# Nanobody recognition of CutA: the chemistry of one interface

The binder covers a mostly polar surface of the target, built from two helical stretches and the loops beside them. Glutamines line one helix. The other leads through an arginine and a methionine into a loop with a histidine, a proline, a tyrosine and an asparagine. A second, shorter loop adds another proline. The surface therefore offers small greasy patches among many hydrogen-bonding groups.

The target is the divalent-cation tolerance protein CutA from Verrucomicrobiota, and the binder is a nanobody (VHH). The structures and the binding outcomes here are all computed; none has been measured, and whether any of these designs really binds is unknown.

Target sequence: MIQLVLTTFPSSVQARQTARQLVQARLAACGTVLPGAISIYTWNGNLEENRECLLLLKTTTDCVERLQVEIQRMHPYNVPEILSFKADSCFAAYAVWIRQSCTQSEGG

Starting nanobody sequence: QVQLQESGGGLVQPGGSLRLSCAASGTILRLDGTGWYRQAPGKERELVASINSNGNTVYAESVEGRFTISRDNVKNTLYLQMNSLKPEDTAMYYCRDFKYNSWGQGTQVTVSS

Predicted structure:
Amino acid sequence: MIQLVLTTFPSSVQARQTARQLVQARLAACGTVLPGAISIYTWNGNLEENRECLLLLKTTTDCVERLQVEIQRMHPYNVPEILSFKADSCFAAYAVWIRQSCTQSEGG
Amino acid sequence: QVQLQESGGGLVQPGGSLRLSCAASGTILRLDGTGWYRQAPGKERELVASINSNGNTVYAESVEGRFTISRDNVKNTLYLQMNSLKPEDTAMYYCRDFKYNSWGQGTQVTVSS
């Protein structure tokens, strides 16, 4: 029940702000910000290259829908990359930490 | 096919204000996700502020509380209100449209006594 969510931003400032807000809201246990990415794709018939910043979010299945909605609300792109991956397996102690970090019930 | 034109830069004293404008033309019928960047001499271009289609804004820490990004979709224009300007804000300012990955030519802002 652990999920990895991948999204990309045009700047690290936006990625870091988004990660901070999502972790503070307990919608993700952790947001890993990876600057220096170059995305290569075709857009409107042209081959484009853009500098981007990756954000990798570790969360639970229970949070993933709310997490995706909040990413979309904050994202600078109209059609942002937001990909969710279910973990086939997860180191047990790490999974416990993610679940505890994403719960609202623990008040803590 | 998308053209962005900045205006409103200039020379201002510390503590002064400027309002930058970015007019979009070409195939852009409205501004969705857009932002302002700046580049000081010898430095990399950095995000100053952005606004998305839902009105969500992001500011660099160095400008938060002093700068305000806004958008007029009737005029297809992006604005940056810059208050309490500091010498550190001296830079070439660019607007960027994230949907088309388009940049303007820039407008110079110089803050000096």

Numbering is sequential along each chain, so the nanobody numbers do not follow a standard antibody scheme.

In the starting design, CDR2 does much of the work. Binder Val58 sits against target Val13, Gln14 and Gln17, and framework Leu47 covers Ser11, Val13 and Gln14. Ser50 hydrogen-bonds to Gln14, while Asn52 and Asn56 reach the backbone of the Arg73 to His75 stretch. In CDR3, Phe98 lies against Pro10, Pro76 and Tyr77, and Asn101 hydrogen-bonds to Asn50. Asp32 in CDR1 and Ser53 in CDR2 both hydrogen-bond to Asn78.

Each design below is compared with the template, meaning the best design so far. The starting design is the first template.

## The end of CDR2, over the glutamine helix

The first design carries T57I, near the end of CDR2. Predicted binding is improved, and T57I enters the template. Neither the threonine nor the isoleucine makes a lasting side-chain contact with the target, so the contacts do not explain the gain.

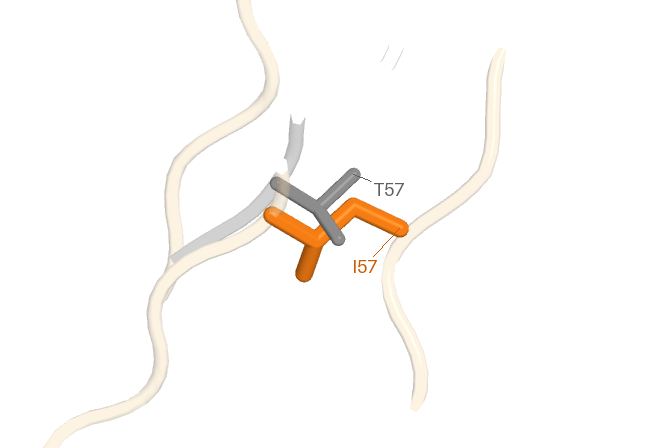
T57I in close-up, with the old side chain gray and the new one orange; target residues are blue in these views, but none is close enough to be drawn here. Throughout, dashed lines are the polar contacts of just the one model drawn; a bond that most other predictions lack is treated as absent in the text.

The next replacement is V58P, one residue along. It is predicted to weaken binding greatly, and the template keeps Val58. The valine rests on target Val13, Gln14 and Gln17. With proline, the model does not settle on a binding arrangement it trusts, so no new contacts can be read. Proline restricts the backbone, which may disturb this part of the loop.

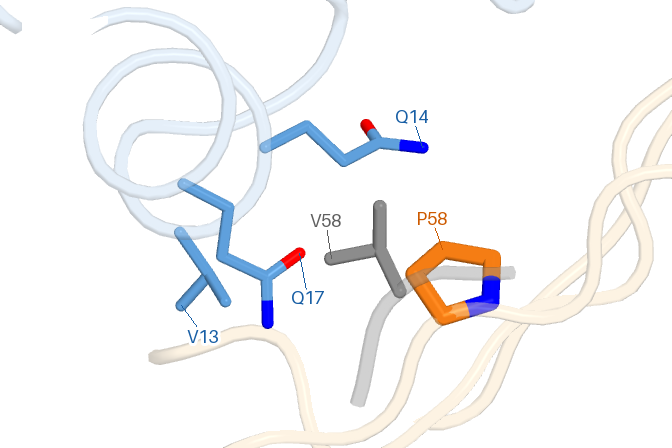
V58P beside target residues Val13, Gln14 and Gln17.

V58N tests the same position with a polar side chain. Predicted binding is again much reduced, and Val58 stays. Here too the model gives no dependable placement. Asparagine is close to valine in size but polar, so the likely cost is the loss of a greasy side chain beside target Val13.

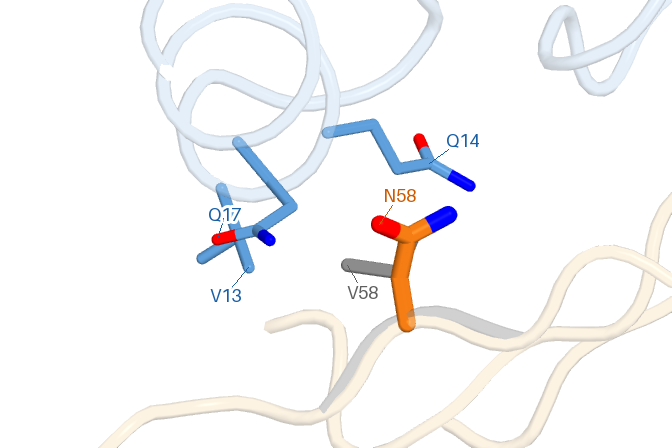
V58N laid onto the earlier design's pose, with target residues Val13, Gln14 and Gln17.

N56Y lies two residues back in CDR2. This replacement is predicted to strengthen binding by a large margin, and Tyr56 joins Ile57 in the template. The asparagine touches target Met74 and hydrogen-bonds to its backbone. The tyrosine gives up that hydrogen bond but still covers Met74. A plausible reason for the gain is that a large aromatic side chain buries more of the methionine than a small polar one.

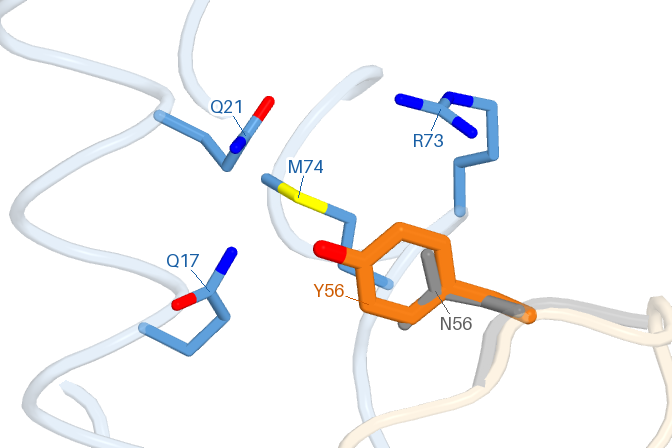
N56Y near target residues Gln17, Gln21, Arg73 and Met74.

## CDR3 at the prolines, and a return to position 56

F98L changes the aromatic residue of CDR3. Predicted binding is reduced, and Phe98 is kept. Leucine still reaches the same three target residues, Pro10, Pro76 and Tyr77, but it lacks the aromatic ring, which may make it a poorer partner for prolines and a tyrosine. Away from the replacement, Asp32 loses its contacts with Asn78, and Asn52 no longer rests against His75.

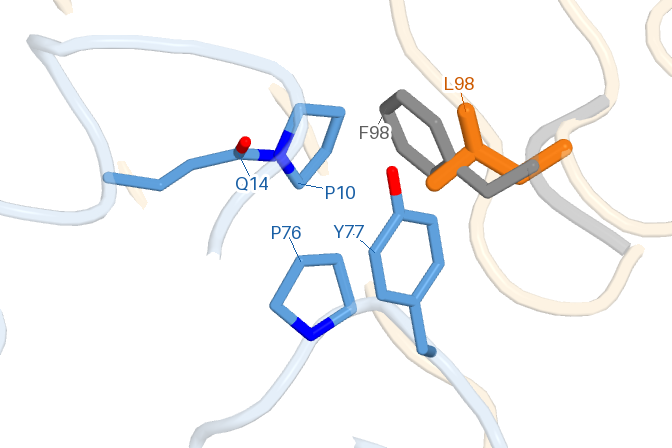
F98L with target residues Pro10, Gln14, Pro76 and Tyr77.

Y56T returns to CDR2. Predicted binding is much reduced, so Tyr56 remains. The tyrosine covers target Met74; with threonine, the model finds no arrangement it can stand behind. Threonine is much smaller and has no ring, so it probably leaves the methionine poorly covered.

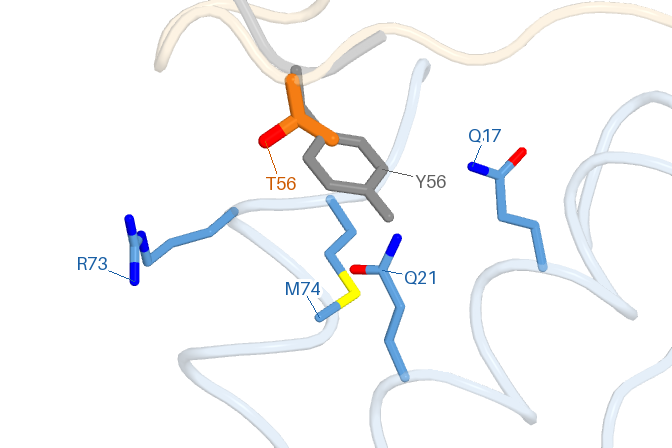
Y56T near target residues Gln17, Gln21, Arg73 and Met74.

The following design combines two CDR3 replacements, R96Q and F98L. Together they are predicted to weaken binding greatly, and neither is carried forward. Arg96 only grazes target Pro10, and glutamine loses even that. Leu98 again touches Pro10, Pro76 and Tyr77. Tyr56 gains a hydrogen bond to Gln17, while Asn52 loses its contact with His75. Since F98L alone costs less, R96Q appears to add to the damage, though the contacts show little reason why.

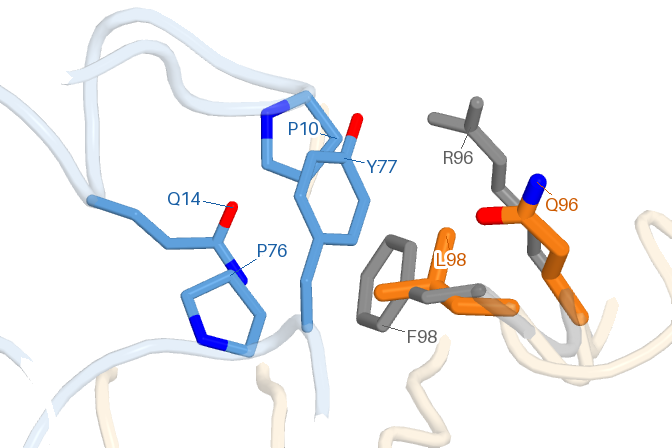
R96Q and F98L together, with target residues Pro10, Gln14, Pro76 and Tyr77.

F98K puts a charged side chain at the same CDR3 position. The model predicts a large loss of binding, and the template is unchanged. Lysine keeps contact with target Tyr77 but leaves both Pro10 and Pro76. Asp32 gains a hydrogen bond to the backbone of Asn78, yet Asn101 loses the one to Asn50. A long, charged chain is probably a poor substitute for an aromatic ring between two prolines.

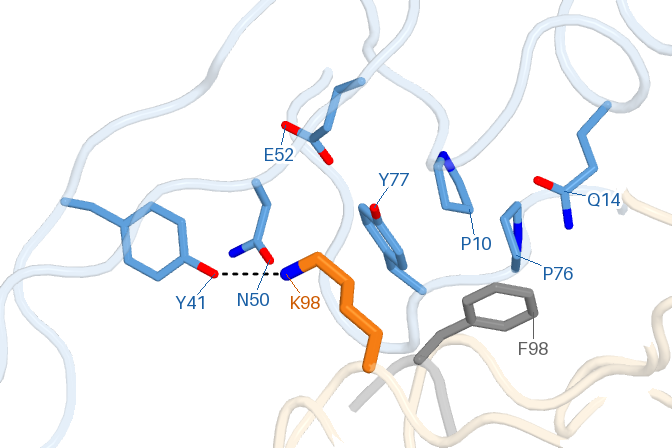
F98K with target residues Pro10, Tyr41, Asn50, Glu52, Pro76 and Tyr77 and also Gln14.

## The margin of CDR2 and the CDR1 contact

Y59F removes one hydroxyl group just past Val58. Predicted binding is unchanged, and the template keeps Tyr59. Both side chains make only a glancing contact with target Val13, which suggests that the hydroxyl does little here. Asn52 loses its contact with His75, with no visible effect on the outcome.

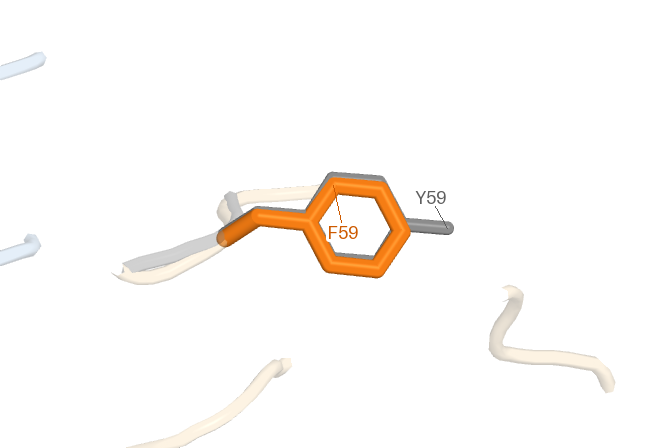
Y59F in close-up, with no target residue near enough to be drawn.

The next design pairs D32E in CDR1 with Y56F in CDR2. Predicted binding stays level with the template, which therefore keeps Asp32 and Tyr56. Glu32 preserves the hydrogen bond to target Asn78 but no longer rests against that residue. Phe56 still covers Met74 and also touches Gln21. The ring at position 56 seems to matter more than its hydroxyl, although with two replacements a small gain and a small loss could cancel.

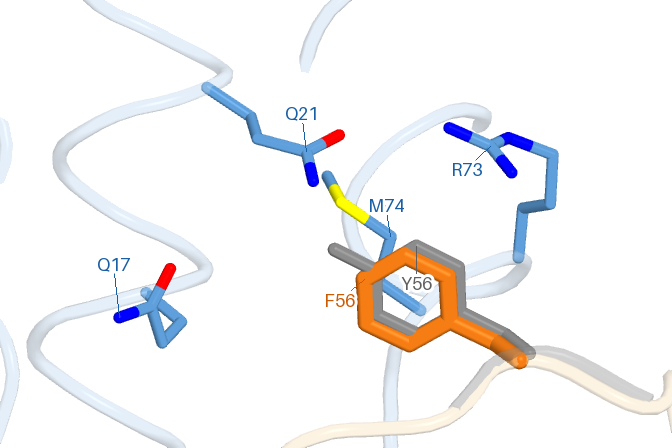
Y56F, one of the two replacements, near target residues Gln17, Gln21, Arg73 and Met74.

## The middle of CDR2

N52Y places a large aromatic residue in the middle of CDR2. Predicted binding falls sharply, and Asn52 is retained. The asparagine hydrogen-bonds to the backbone of target Arg73 and His75 and lies against His75. With tyrosine, the model commits to no binding arrangement. The tyrosine is much bulkier, so it probably cannot take the asparagine's place without disturbing its surroundings.

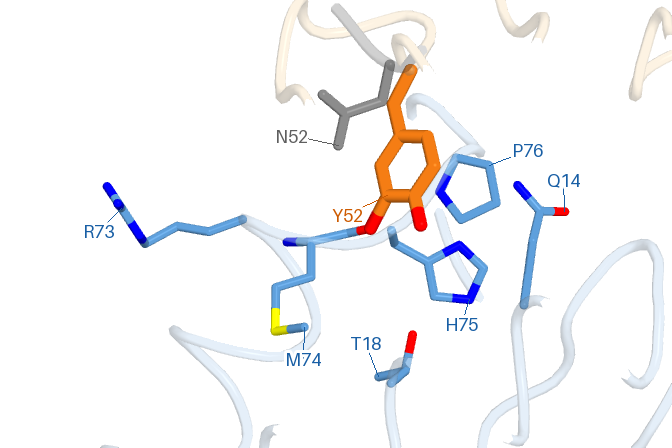
N52Y with target residues Gln14, Thr18, Arg73, Met74, His75 and Pro76.

S50Q lengthens a short polar side chain at the start of CDR2. It is predicted to weaken binding greatly, and Ser50 stays. The serine hydrogen-bonds to target Gln14. Glutamine could also form hydrogen bonds, but the model shows no reliable placement for this variant. The added length is the likely problem, since polarity is kept.

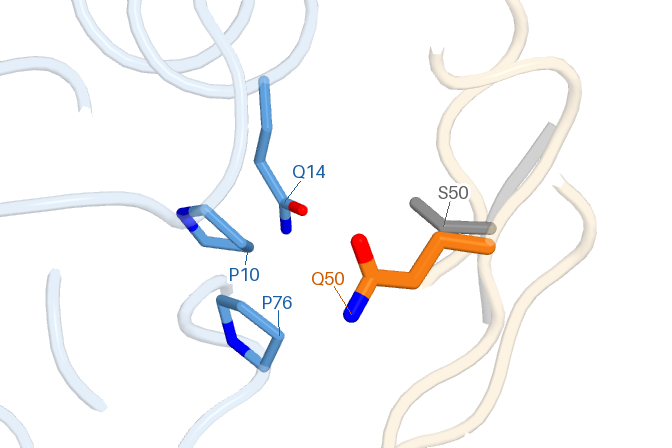
S50Q near target residues Pro10, Gln14 and Pro76.

## CDR1 and the tip of CDR3, facing Asn78

This design joins L29S in CDR1 with K99D in CDR3. Predicted binding is improved, and both replacements enter the template beside Tyr56 and Ile57. Position 29 has no lasting contact with the target before or after. At position 99, the lysine only brushes target Trp43, whereas the aspartate lies against Asn78 and hydrogen-bonds to both its side chain and its backbone. Those new bonds are a reasonable explanation for the gain, but the two replacements are never tested apart, so the credit stays shared.

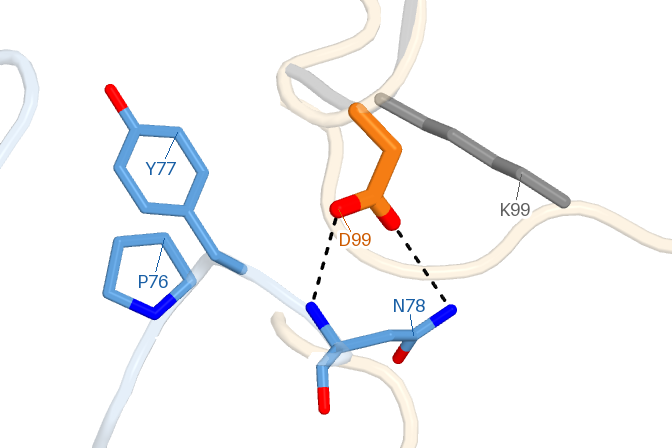
K99D, one of the two replacements, with target residues Pro76, Tyr77 and Asn78.

## CDR2 and CDR3 changed together

N52Y returns, now paired with D99N. Predicted binding is reduced, and the template keeps Asn52 and Asp99. This time the model does place Tyr52: it hydrogen-bonds to target Gln14 and covers Met74, His75 and Pro76, but the bonds to the backbone of Arg73 and His75 are gone. Asn99 hydrogen-bonds to the backbone of Pro76 and Asn78 and touches Tyr77 and Asn78. Ser53 loses its bond to Asn78. The new contacts seem not to repay the lost hydrogen bonds, though the pair cannot be separated here.

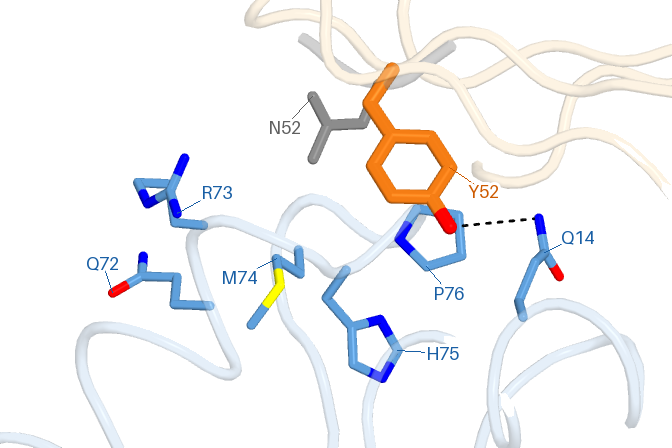
N52Y, one of the two replacements, with target residues Gln14, Gln72, Arg73, Met74, His75 and Pro76.

N54D in CDR2 comes with R96M in CDR3. The pair is predicted to weaken binding greatly, and neither is kept. Asn54 hydrogen-bonds to the backbone of target Arg73; Asp54 merely grazes that residue, despite the opposite charges. Arg96 makes a slight contact with Pro10 that methionine does not. The lost hydrogen bond may account for part of the drop, but the share of each replacement is unknown.

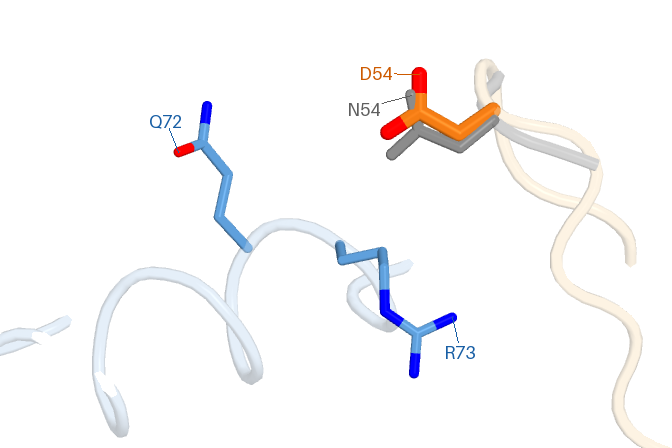
N54D, one of the two replacements, near target residues Gln72 and Arg73.

S50R and Y56H change two CDR2 positions at once. The prediction is a large loss of binding, and the template holds on to Ser50 and Tyr56. In the template, Ser50 hydrogen-bonds to target Gln14, while Tyr56 covers Met74 and hydrogen-bonds to Gln17. The variant has no trustworthy modelled position on the target. Arginine is far larger than serine, a likely difficulty at position 50, but the contribution of histidine cannot be told apart.

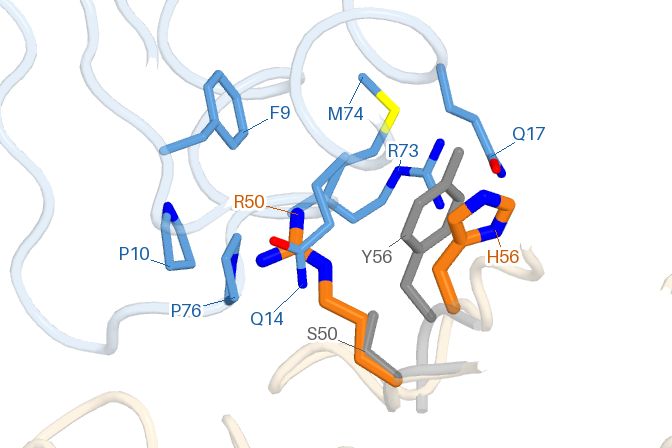
S50R and Y56H laid onto the earlier design's pose, with target residues Phe9, Pro10, Gln14, Gln17, Arg73, Met74 and Pro76.

V58P appears again, this time with D99W in CDR3. Predicted binding is much reduced, and Val58 and Asp99 stay in place. Pro58 still touches target Gln14 and Gln17 but loses Val13. Trp99 hydrogen-bonds to the backbone of Pro76 and lies against Tyr77 and Asn78, but the aspartate's hydrogen bonds to Asn78 disappear. Asp32 and Ser53 lose theirs as well. Elsewhere, Asn54 now rests against Arg73, and Glu61 forms a salt bridge with Arg16. These gains apparently do not offset the loosened hold on Asn78 and Val13.

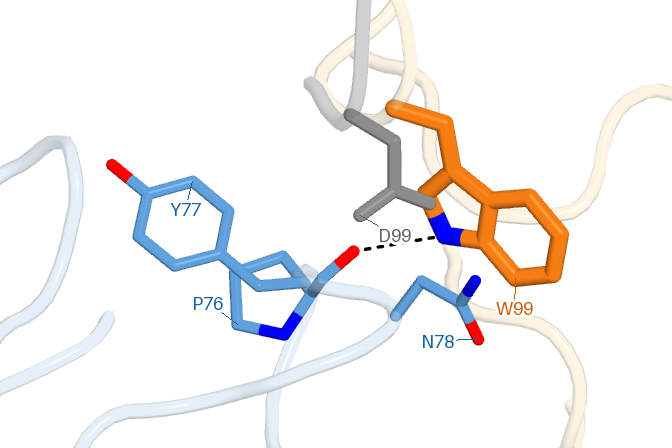
D99W, one of the two replacements, with target residues Pro76, Tyr77 and Asn78.

## The best design

The best design is the template left standing after these comparisons. It carries L29S, N56Y, T57I and K99D, and its predicted binding is far better than that of the starting design.

Final nanobody sequence: QVQLQESGGGLVQPGGSLRLSCAASGTISRLDGTGWYRQAPGKERELVASINSNGYIVYAESVEGRFTISRDNVKNTLYLQMNSLKPEDTAMYYCRDFDYNSWGQGTQVTVSS

Its modelled interface is confident. Tyr56 covers target Met74 and hydrogen-bonds to Gln17, and the backbone of Ile57 also hydrogen-bonds to Gln17. Asp32, Ser53 and Asp99 all hydrogen-bond to Asn78.

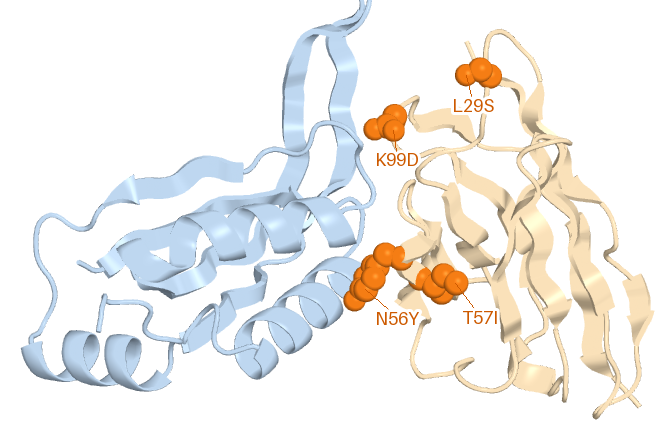
The whole final complex, with the target in pale blue, the binder in pale orange, and the side chains that differ from the start as orange spheres.

## What this target wants from a binder

The predictions favor a greasy, compact side chain at position 58, against target Val13 and the neighboring glutamines. Valine serves there, while proline and asparagine are both costly. At position 56, they favor a large aromatic residue over Met74. Tyrosine clearly outperforms asparagine and threonine, and phenylalanine appears equivalent, though it was tested only alongside D32E. Histidine remains uncertain because it came with S50R.

Position 98 calls for an aromatic ring between Pro10, Pro76 and Tyr77: leucine is weaker and lysine much weaker. Around these anchors, small polar residues suit the hydrogen-bonding parts of the surface. Serine at position 50 pairs with Gln14, and longer side chains there are best avoided, with the evidence clearest for glutamine. Asparagine at position 52 holds the backbone of Arg73 and His75, and tyrosine does not replace it well. Asparagine at position 54 probably helps in a similar way, but N54D was tested only with R96M.

Near Asn78, an acidic residue suits position 32, where aspartate and perhaps glutamate serve. Aspartate also looks favorable at position 99, although its gain arrived with L29S and its later replacements came with other changes. Arg96 is best left alone for now, since both designs that alter it fare much worse, but neither changes it in isolation. Isoleucine at position 57 is favored without a clear reason from its side-chain contacts.

Overall, the predictions favor a few well-placed greasy and aromatic anchors surrounded by short polar side chains. They speak against bulk in the middle of CDR2, and against giving up hydrogen bonds to Asn78 or to the backbone near Arg73 in exchange for more surface contact.